# Side-chain replacements in a minibinder against an IS200/IS605 transposase

The target was an IS200/IS605 family transposase from Bacteroidota.

Target sequence: MANTYTSLVVQTVFAVKYRSSMLDKAWRQELFGVIGNLINETDCKTYIVNGVSDHVHCLFGFKPVHCLSDVMQSVKSKSSKWLNETSYLQTRFEWQNGFSAFSYSHGQVEKVYRYIKNQEAHHQSQTFINEYRYMLQKYKVEYDQNYLFHPPLEDIQV

Starting binder: DEQFELYQGLAIMVAMPIERELKIELLERFLERIQDDGDFEFLFIGDRGRLRFVMPREFIRLRIEQLRREQ

The predicted pose of the binder on its target:
Amino acid sequence: MANTYTSLVVQTVFAVKYRSSMLDKAWRQELFGVIGNLINETDCKTYIVNGVSDHVHCLFGFKPVHCLSDVMQSVKSKSSKWLNETSYLQTRFEWQNGFSAFSYSHGQVEKVYRYIKNQEAHHQSQTFINEYRYMLQKYKVEYDQNYLFHPPLEDIQV
Amino acid sequence: DEQFELYQGLAIMVAMPIERELKIELLERFLERIQDDGDFEFLFIGDRGRLRFVMPREFIRLRIEQLRREQ
Repeated sequence: MANTYTSLVVQTVFAVKYRSSMLDKAWRQELFGVIGNLINETDCKTYIVNGVSDHVHCLFGFKPVHCLSDVMQSVKSKSSKWLNETSYLQTRFEWQNGFSAFSYSHGQVEKVYRYIKNQEAHHQSQTFINEYRYMLQKYKVEYDQNYLFHPPLEDIQV
Repeated sequence: DEQFELYQGLAIMVAMPIERELKIELLERFLERIQDDGDFEFLFIGDRGRLRFVMPREFIRLRIEQLRREQ
């Protein structure tokens, strides 16, 4: 490893535009592999990329010489281009603008890695999902903010 | 660990395309539920694109102020 004392470990999260649940189980793991390779091509070190139907978590080593916004812009633009060049989707794919990020000490990496690896199980049991569904109901958020490409509300209406 | 799960939910919610007023309300709910800052920091992107890692509760306060200014 090139620089253990100046490397940061970051988790980034970014979402499908309009909260569309477009990342199909049949191919999302291939997309996550592409994202991991794109992160590595920016001279960062990917630990894991995983996600669910509407967002992605990336965990990677980040060097001070890199601008995190530039890394994420490159990864997002190239992965959306890759996905749009497949036949997996019937409509044009876009990521939501922006991303969130956390930095971690090296001592926390294993816990975060496991969290990201088990992402679908966590989503089914998470307190934040209940609060999120509550707020969507309270605010009467429209359909195009649903988890699926077609506008079914099954995950929201539980 | 409930606090760890809240921090992960915050990361997801911040990244999601949520309407401004709803995002402010959700951020306020996270601030009420997060009891300590743990061992990690959140990336705050300022109005001119400046990057700072800040503790989660401070991130929430800064983000709410930022969203309110965007009117």

All structures and binding changes described here came from computational prediction, and none was measured.

## Round 1

The first replacement was E to K at position 41, in the binder's first strand, where E41 shared a backbone hydrogen bond with target S103. The predicted consequence for complex formation was a gain, and this variant became the template, the design on which further replacements were made.

K41 kept that bond, while binder D39 gained hydrogen bonds to target S105. The benefit may have come indirectly, through better seating of the strand.

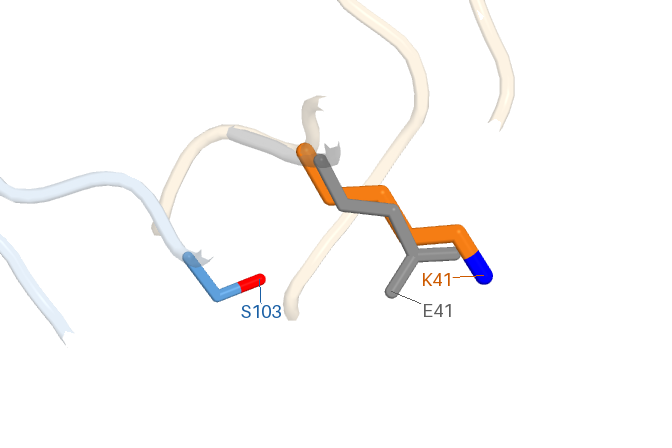
E to K at position 41 beside target S103, with the old side chain gray, the new one orange and the target blue. Only one of the repeated predictions is pictured each time, with dashes for its possible hydrogen bonds; the text follows the consensus of the predictions, so the two can differ.

## Round 2

A to D at position 11 altered a first-helix residue that rested against target F102 and made a backbone hydrogen bond with S100. Under this replacement, predicted affinity fell sharply, and the template kept A11.

The variant could not be placed reliably on the target. A larger, charged side chain probably could not be buried beside the aromatic ring.

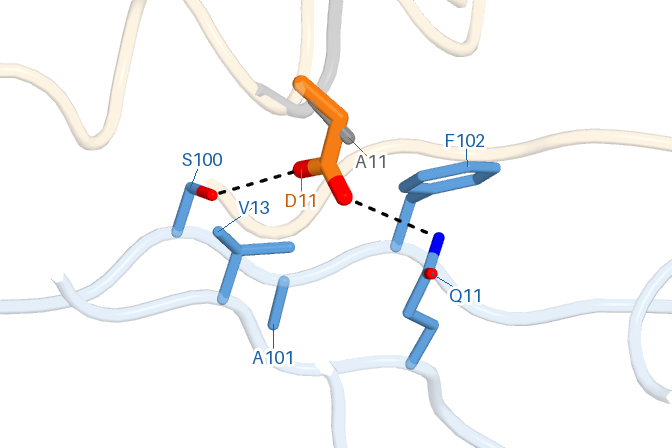
A to D at position 11, with target Q11, V13, S100 and F102.

## Round 3

L to E at position 22, in the second helix, changed a residue touching target Y132, L136 and Y143. It seemed to diminish modelled affinity and was set aside.

E22 found no lasting partner, and binder M13 and F30 lost contact with target F128. This largely hydrophobic patch likely offered a carboxylate little in return for shedding its water.

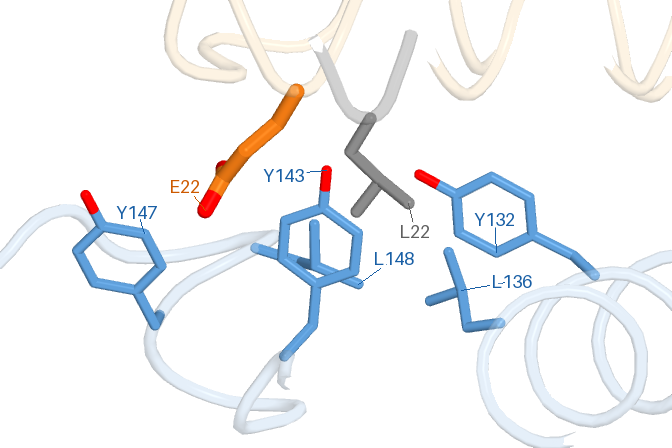
L to E at position 22, with target Y132, L136 and Y143.

## Round 4

R to V at position 29 replaced a second-helix arginine lying against target M135, near the likewise positive K138. The computed effect on complex formation was a loss, so R29 stayed.

V29 touched target M135 and Y139, but binder D39 lost hydrogen bonds to target S105 and Q108. That distant loosening may have outweighed any relief of charge repulsion.

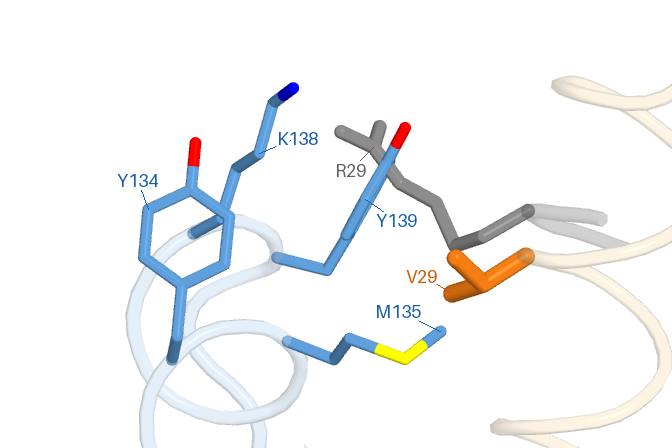
R to V at position 29, with target Y134, M135, K138 and Y139.

## Round 5

R to K at position 33 exchanged the second-helix residue that formed a salt bridge with target E131. Predicted affinity held steady, and the template was unchanged.

K33 made the same bridge, suggesting that either positive side chain could serve.

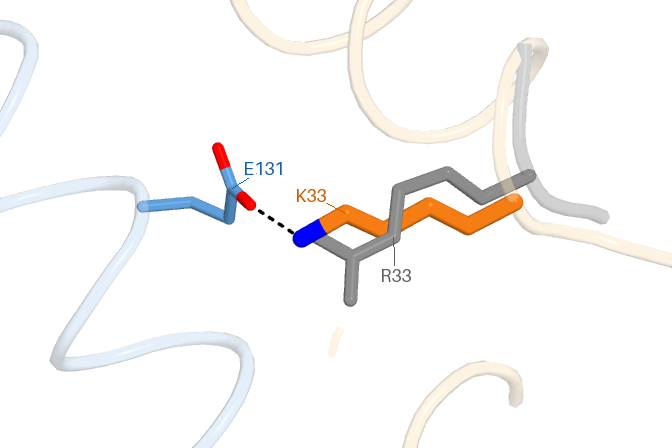
R to K at position 33, with target E131.

## Round 6

Two first-strand replacements came together: F to A at position 42 and I to V at position 45. F42 had contacted target F102, and I45 target F99. The pair appeared to enhance predicted affinity, and both entered the template.

A42 still touched target F102, now joined by binder L10, while V45 had no consistent contact. Removing the ring may have let the first helix settle closer, though neither replacement was tested alone.

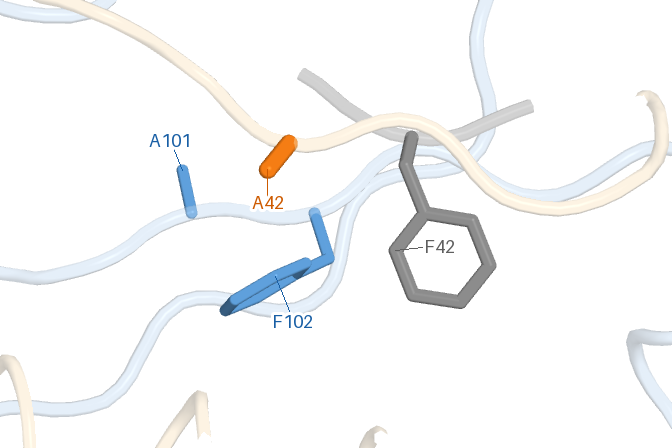
F to A at position 42, with target A101 and F102.

## Round 7

E to F at position 5 changed a first-helix residue with no regular target partner. It made no appreciable difference to predicted complex formation and was not carried forward.

F5 reached target Y115, H122 and Q126, but binder D39 lost hydrogen bonds to target S105 and Q108. The gains and losses may have cancelled.

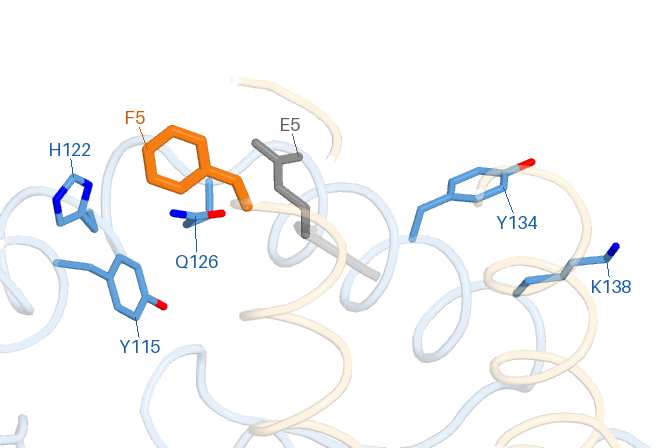
E to F at position 5, with target Y115, H122 and Q126.

## Round 8

D to Y at position 39 altered the loop before the first strand, where D39 touched and hydrogen-bonded to target S105 and Q108. Under this replacement, computed affinity stayed level, and D39 was retained.

Y39 preserved the backbone bond to S105 and leaned on Q108. The aspartate's other hydrogen bonds were apparently dispensable, or the ring compensated for them.

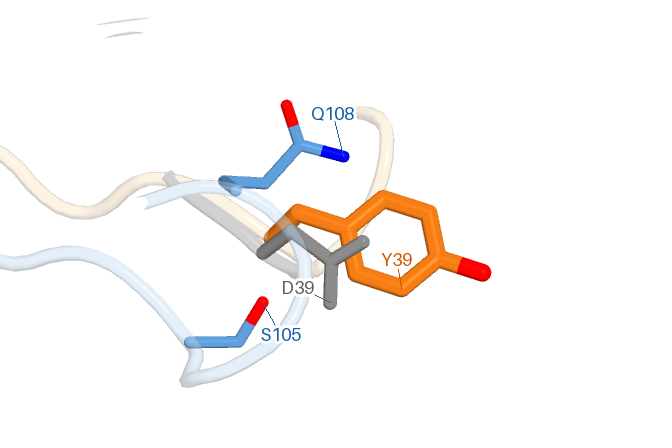
D to Y at position 39, with target S105 and Q108 and the old binder overlaid on the new pose.

## Round 9

This round combined F to E at position 4 with L to Q at position 10, both in the first helix. F4 had nestled against target K111, V112 and Y115, and L10 against target F102. Together they seemed to diminish predicted affinity greatly, and neither was kept.

No dependable bound arrangement emerged. Making two hydrophobic contacts polar probably unseated the helix, although the share of each replacement remained unknown.

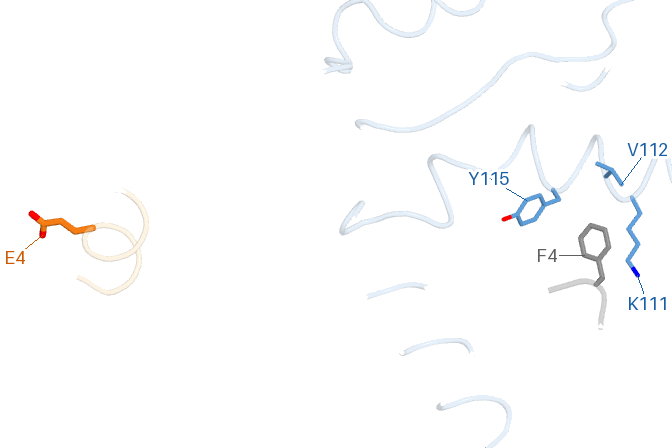
F to E at position 4, with target K111, V112 and Y115 and the variant overlaid on the earlier pose.

## Round 10

A to S at position 42 added a hydroxyl to the strand residue touching target F102. The modelled consequence for complex formation was a large loss, so A42 remained.

S42 still met F102, but the binder shifted and its D39 lost hydrogen bonds to target S105 and Q108. Since both phenylalanine and alanine had been accommodated here, polarity was a likelier cause than size.

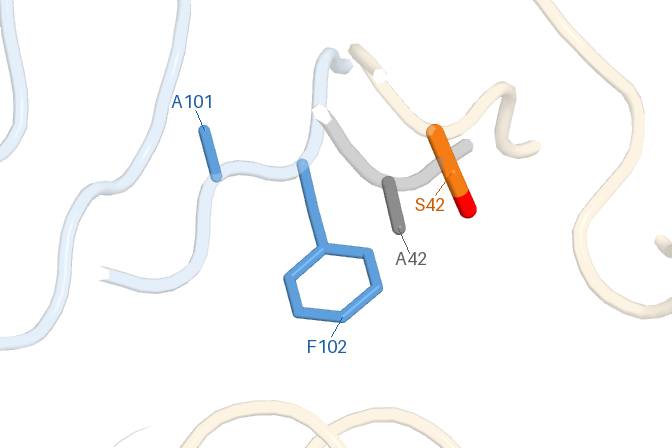
A to S at position 42, with target A101 and F102.

## Round 11

L to E at position 51 replaced a second-strand residue that only grazed target C67, L68 and S69. Predicted affinity went up, and E51 joined the template.

The glutamate lay against C67 and L68 and hydrogen-bonded to the backbone of L68 and S69 and to the S69 side chain. Binder L43 and F53 also gained contact with target L68. These target residues sat at the start of a helix, where free backbone NH groups typically welcome a carboxylate, which plausibly explained the gain.

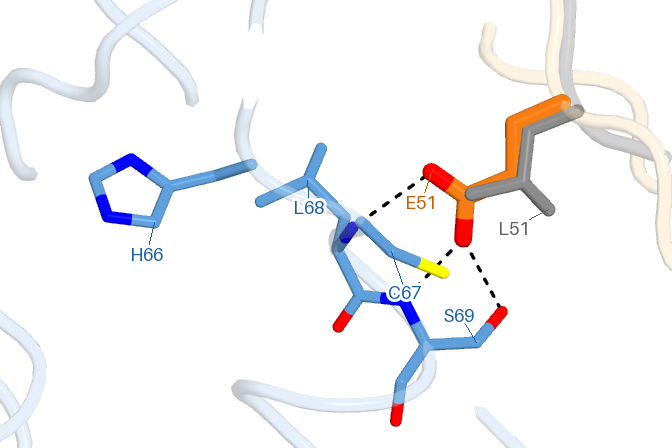
L to E at position 51, with target H66, C67, L68 and S69.

## Round 12

R to H at position 29 changed an arginine that, in this template, formed a salt bridge with target E131, touched Y134 and lay near K138. The replacement seemed to leave computed affinity intact and was not adopted.

The binder shifted, bringing H29 against target V141 and its own E5 into a salt bridge with target K138. These contacts may have offset those lost with target F128, Y132 and L136.

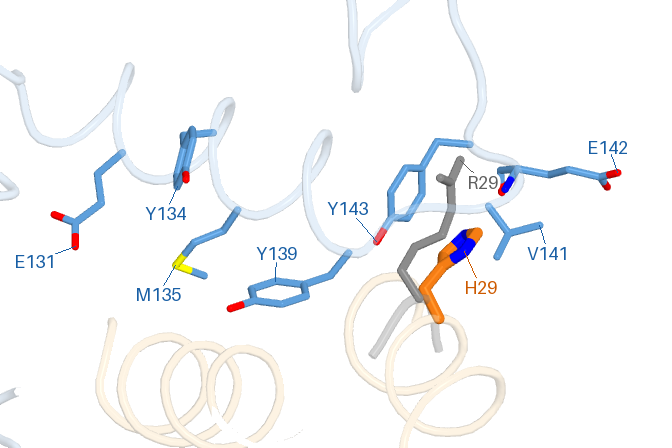
R to H at position 29, with target E131, Y134 and V141.

## Round 13

L to F at position 26 enlarged a second-helix residue resting on target Y132 and M135. The prediction showed essentially no difference in complex formation, and L26 stayed.

F26 additionally reached target L136 and V141, but the binder moved, and its M13, P17 and L22 each lost a contact. The ring apparently rearranged the interface without improving it.

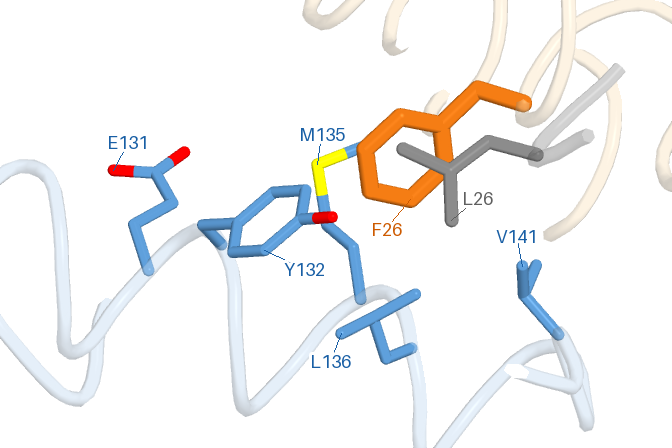
L to F at position 26, with target Y132, M135, L136 and V141.

## Round 14

V to Q at position 14 accompanied E to Y at position 51. V14, in the first helix, had contacted target S100, while E51 hydrogen-bonded to target L68 and S69. Under the pair, expected affinity dropped steeply, and the template stood.

Q14 only brushed S100, and Y51 made glancing contact with target C67 and L68, without the hydrogen bonds. Losing the carboxylate probably contributed, but its effect could not be separated from that of Q14.

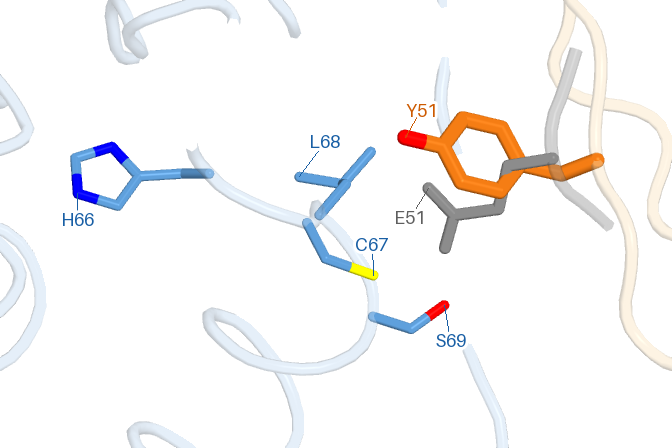
E to Y at position 51, with target H66, C67, L68 and S69.

## Round 15

Q to R at position 8 was paired with L to Y at position 22. Q8, in the first helix, had hydrogen-bonded to target Q11 and Y104 and touched Y115, while L22 now lay against target M135, L136 and Y139. The combination appeared to diminish predicted affinity and was dropped.

In a shifted pose, R8 traded its hydrogen bonds for a salt bridge with target E131. Y22 met target Y132, Y143 and Y147 and bonded to the D144 backbone. Either larger side chain could have displaced the binder from a better fit.

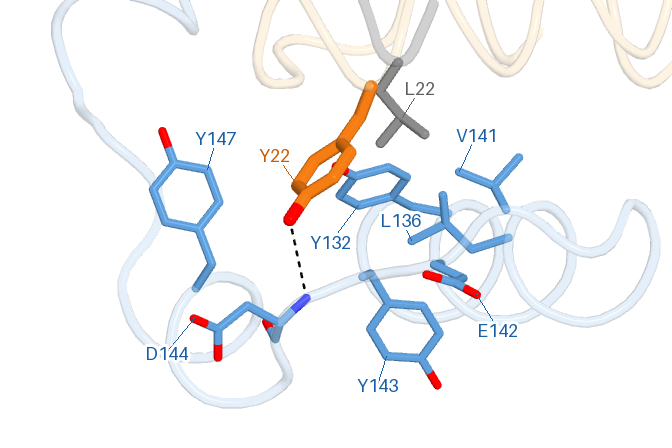
L to Y at position 22, with target Y132, L136, Y143, D144 and Y147.

## Round 16

I to R at position 18 changed the loop between the helices, where I18 touched target Y132. The computed result for complex formation was a loss, and I18 was retained.

R18 hydrogen-bonded to Y132 but also pressed against target R19, and binder R33 lost its bridge to target E131. Repulsion between the neighboring arginines likely cost more than the new bond returned.

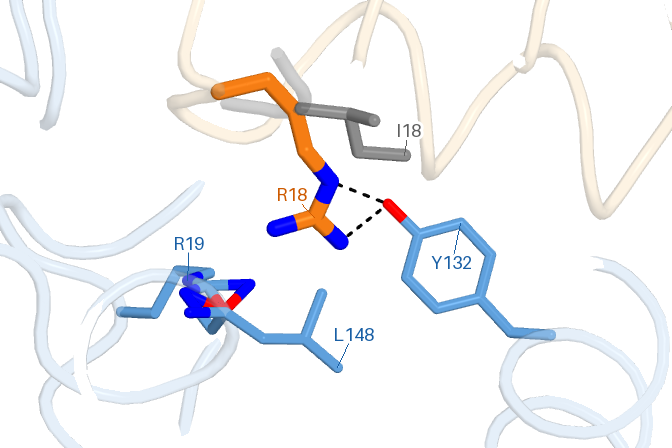
I to R at position 18, with target R19, Y132 and L148.

## Round 17

L to V at position 43 shortened a first-strand residue that contacted target L68, F99 and A101 and paired with the A101 backbone. Modelled affinity held steady, and the template kept L43.

V43 lost F99 but preserved the position's other contacts, including the backbone bond. Valine suits strands, and that pairing may have mattered more than side-chain reach.

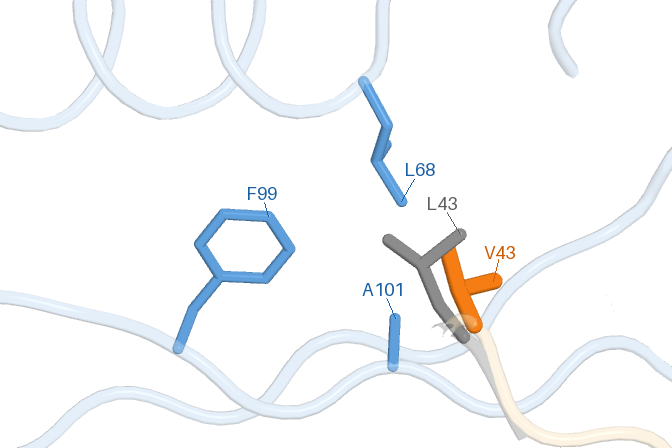
L to V at position 43, with target L68, F99 and A101.

## Round 18

F to H at position 40 swapped a first-strand ring lying against target F102 and Y104. It seemed to leave predicted affinity intact and was not taken up.

H40 touched only Y104, and binder D39 lost its backbone bond to target S105. The contacts did not explain why these losses were tolerated.

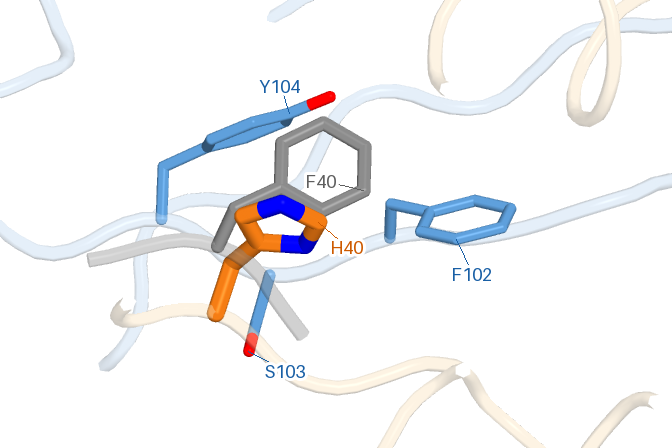
F to H at position 40, with target F102, S103 and Y104.

## The resulting design

The best design was the template from round 11, predicted to bind far better than the starting binder, with a confidently modelled interface. It carried E to K at position 41, F to A at position 42, I to V at position 45 and L to E at position 51.

Final sequence: DEQFELYQGLAIMVAMPIERELKIELLERFLERIQDDGDFKALFVGDRGRERFVMPREFIRLRIEQLRREQ

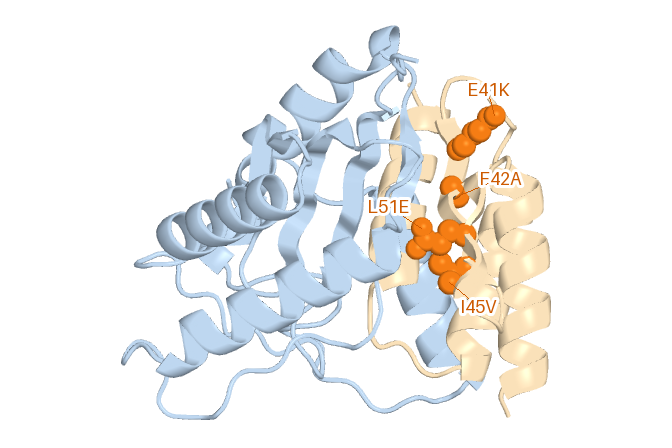
The whole final complex, with the target pale blue, the binder pale orange and side chains that differ from the start as orange spheres.

## What the target favored

The predictions favored a first helix with hydrophobic F4 against target V112 and Y115, and L10 and a small A11 against target F102. Binder Q8 supplied hydrogen bonds to target Q11 and Y104, though of these binder positions only 11 was tested alone. Farther along, nonpolar I18 and L22 suited the target surface around Y132 and L136, and either R or K at position 33 paired with target E131.

Along the strands, the favored arrangement had binder positions 39, 41 and 43 bonded to the target backbone, a small nonpolar residue at 42, and a carboxylate at 51 facing target L68 and S69. Binder positions 5, 26, 39, 40 and 43 tolerated the alternatives tried, and position 29 accepted histidine but not valine.

The predictions argued against negative charge at binder positions 11 and 22, a hydroxyl at 42, polar residues at 4 and 10 together, and positive charge beside target R19. New local contacts brought no predicted benefit when they came at the expense of comparable contacts elsewhere.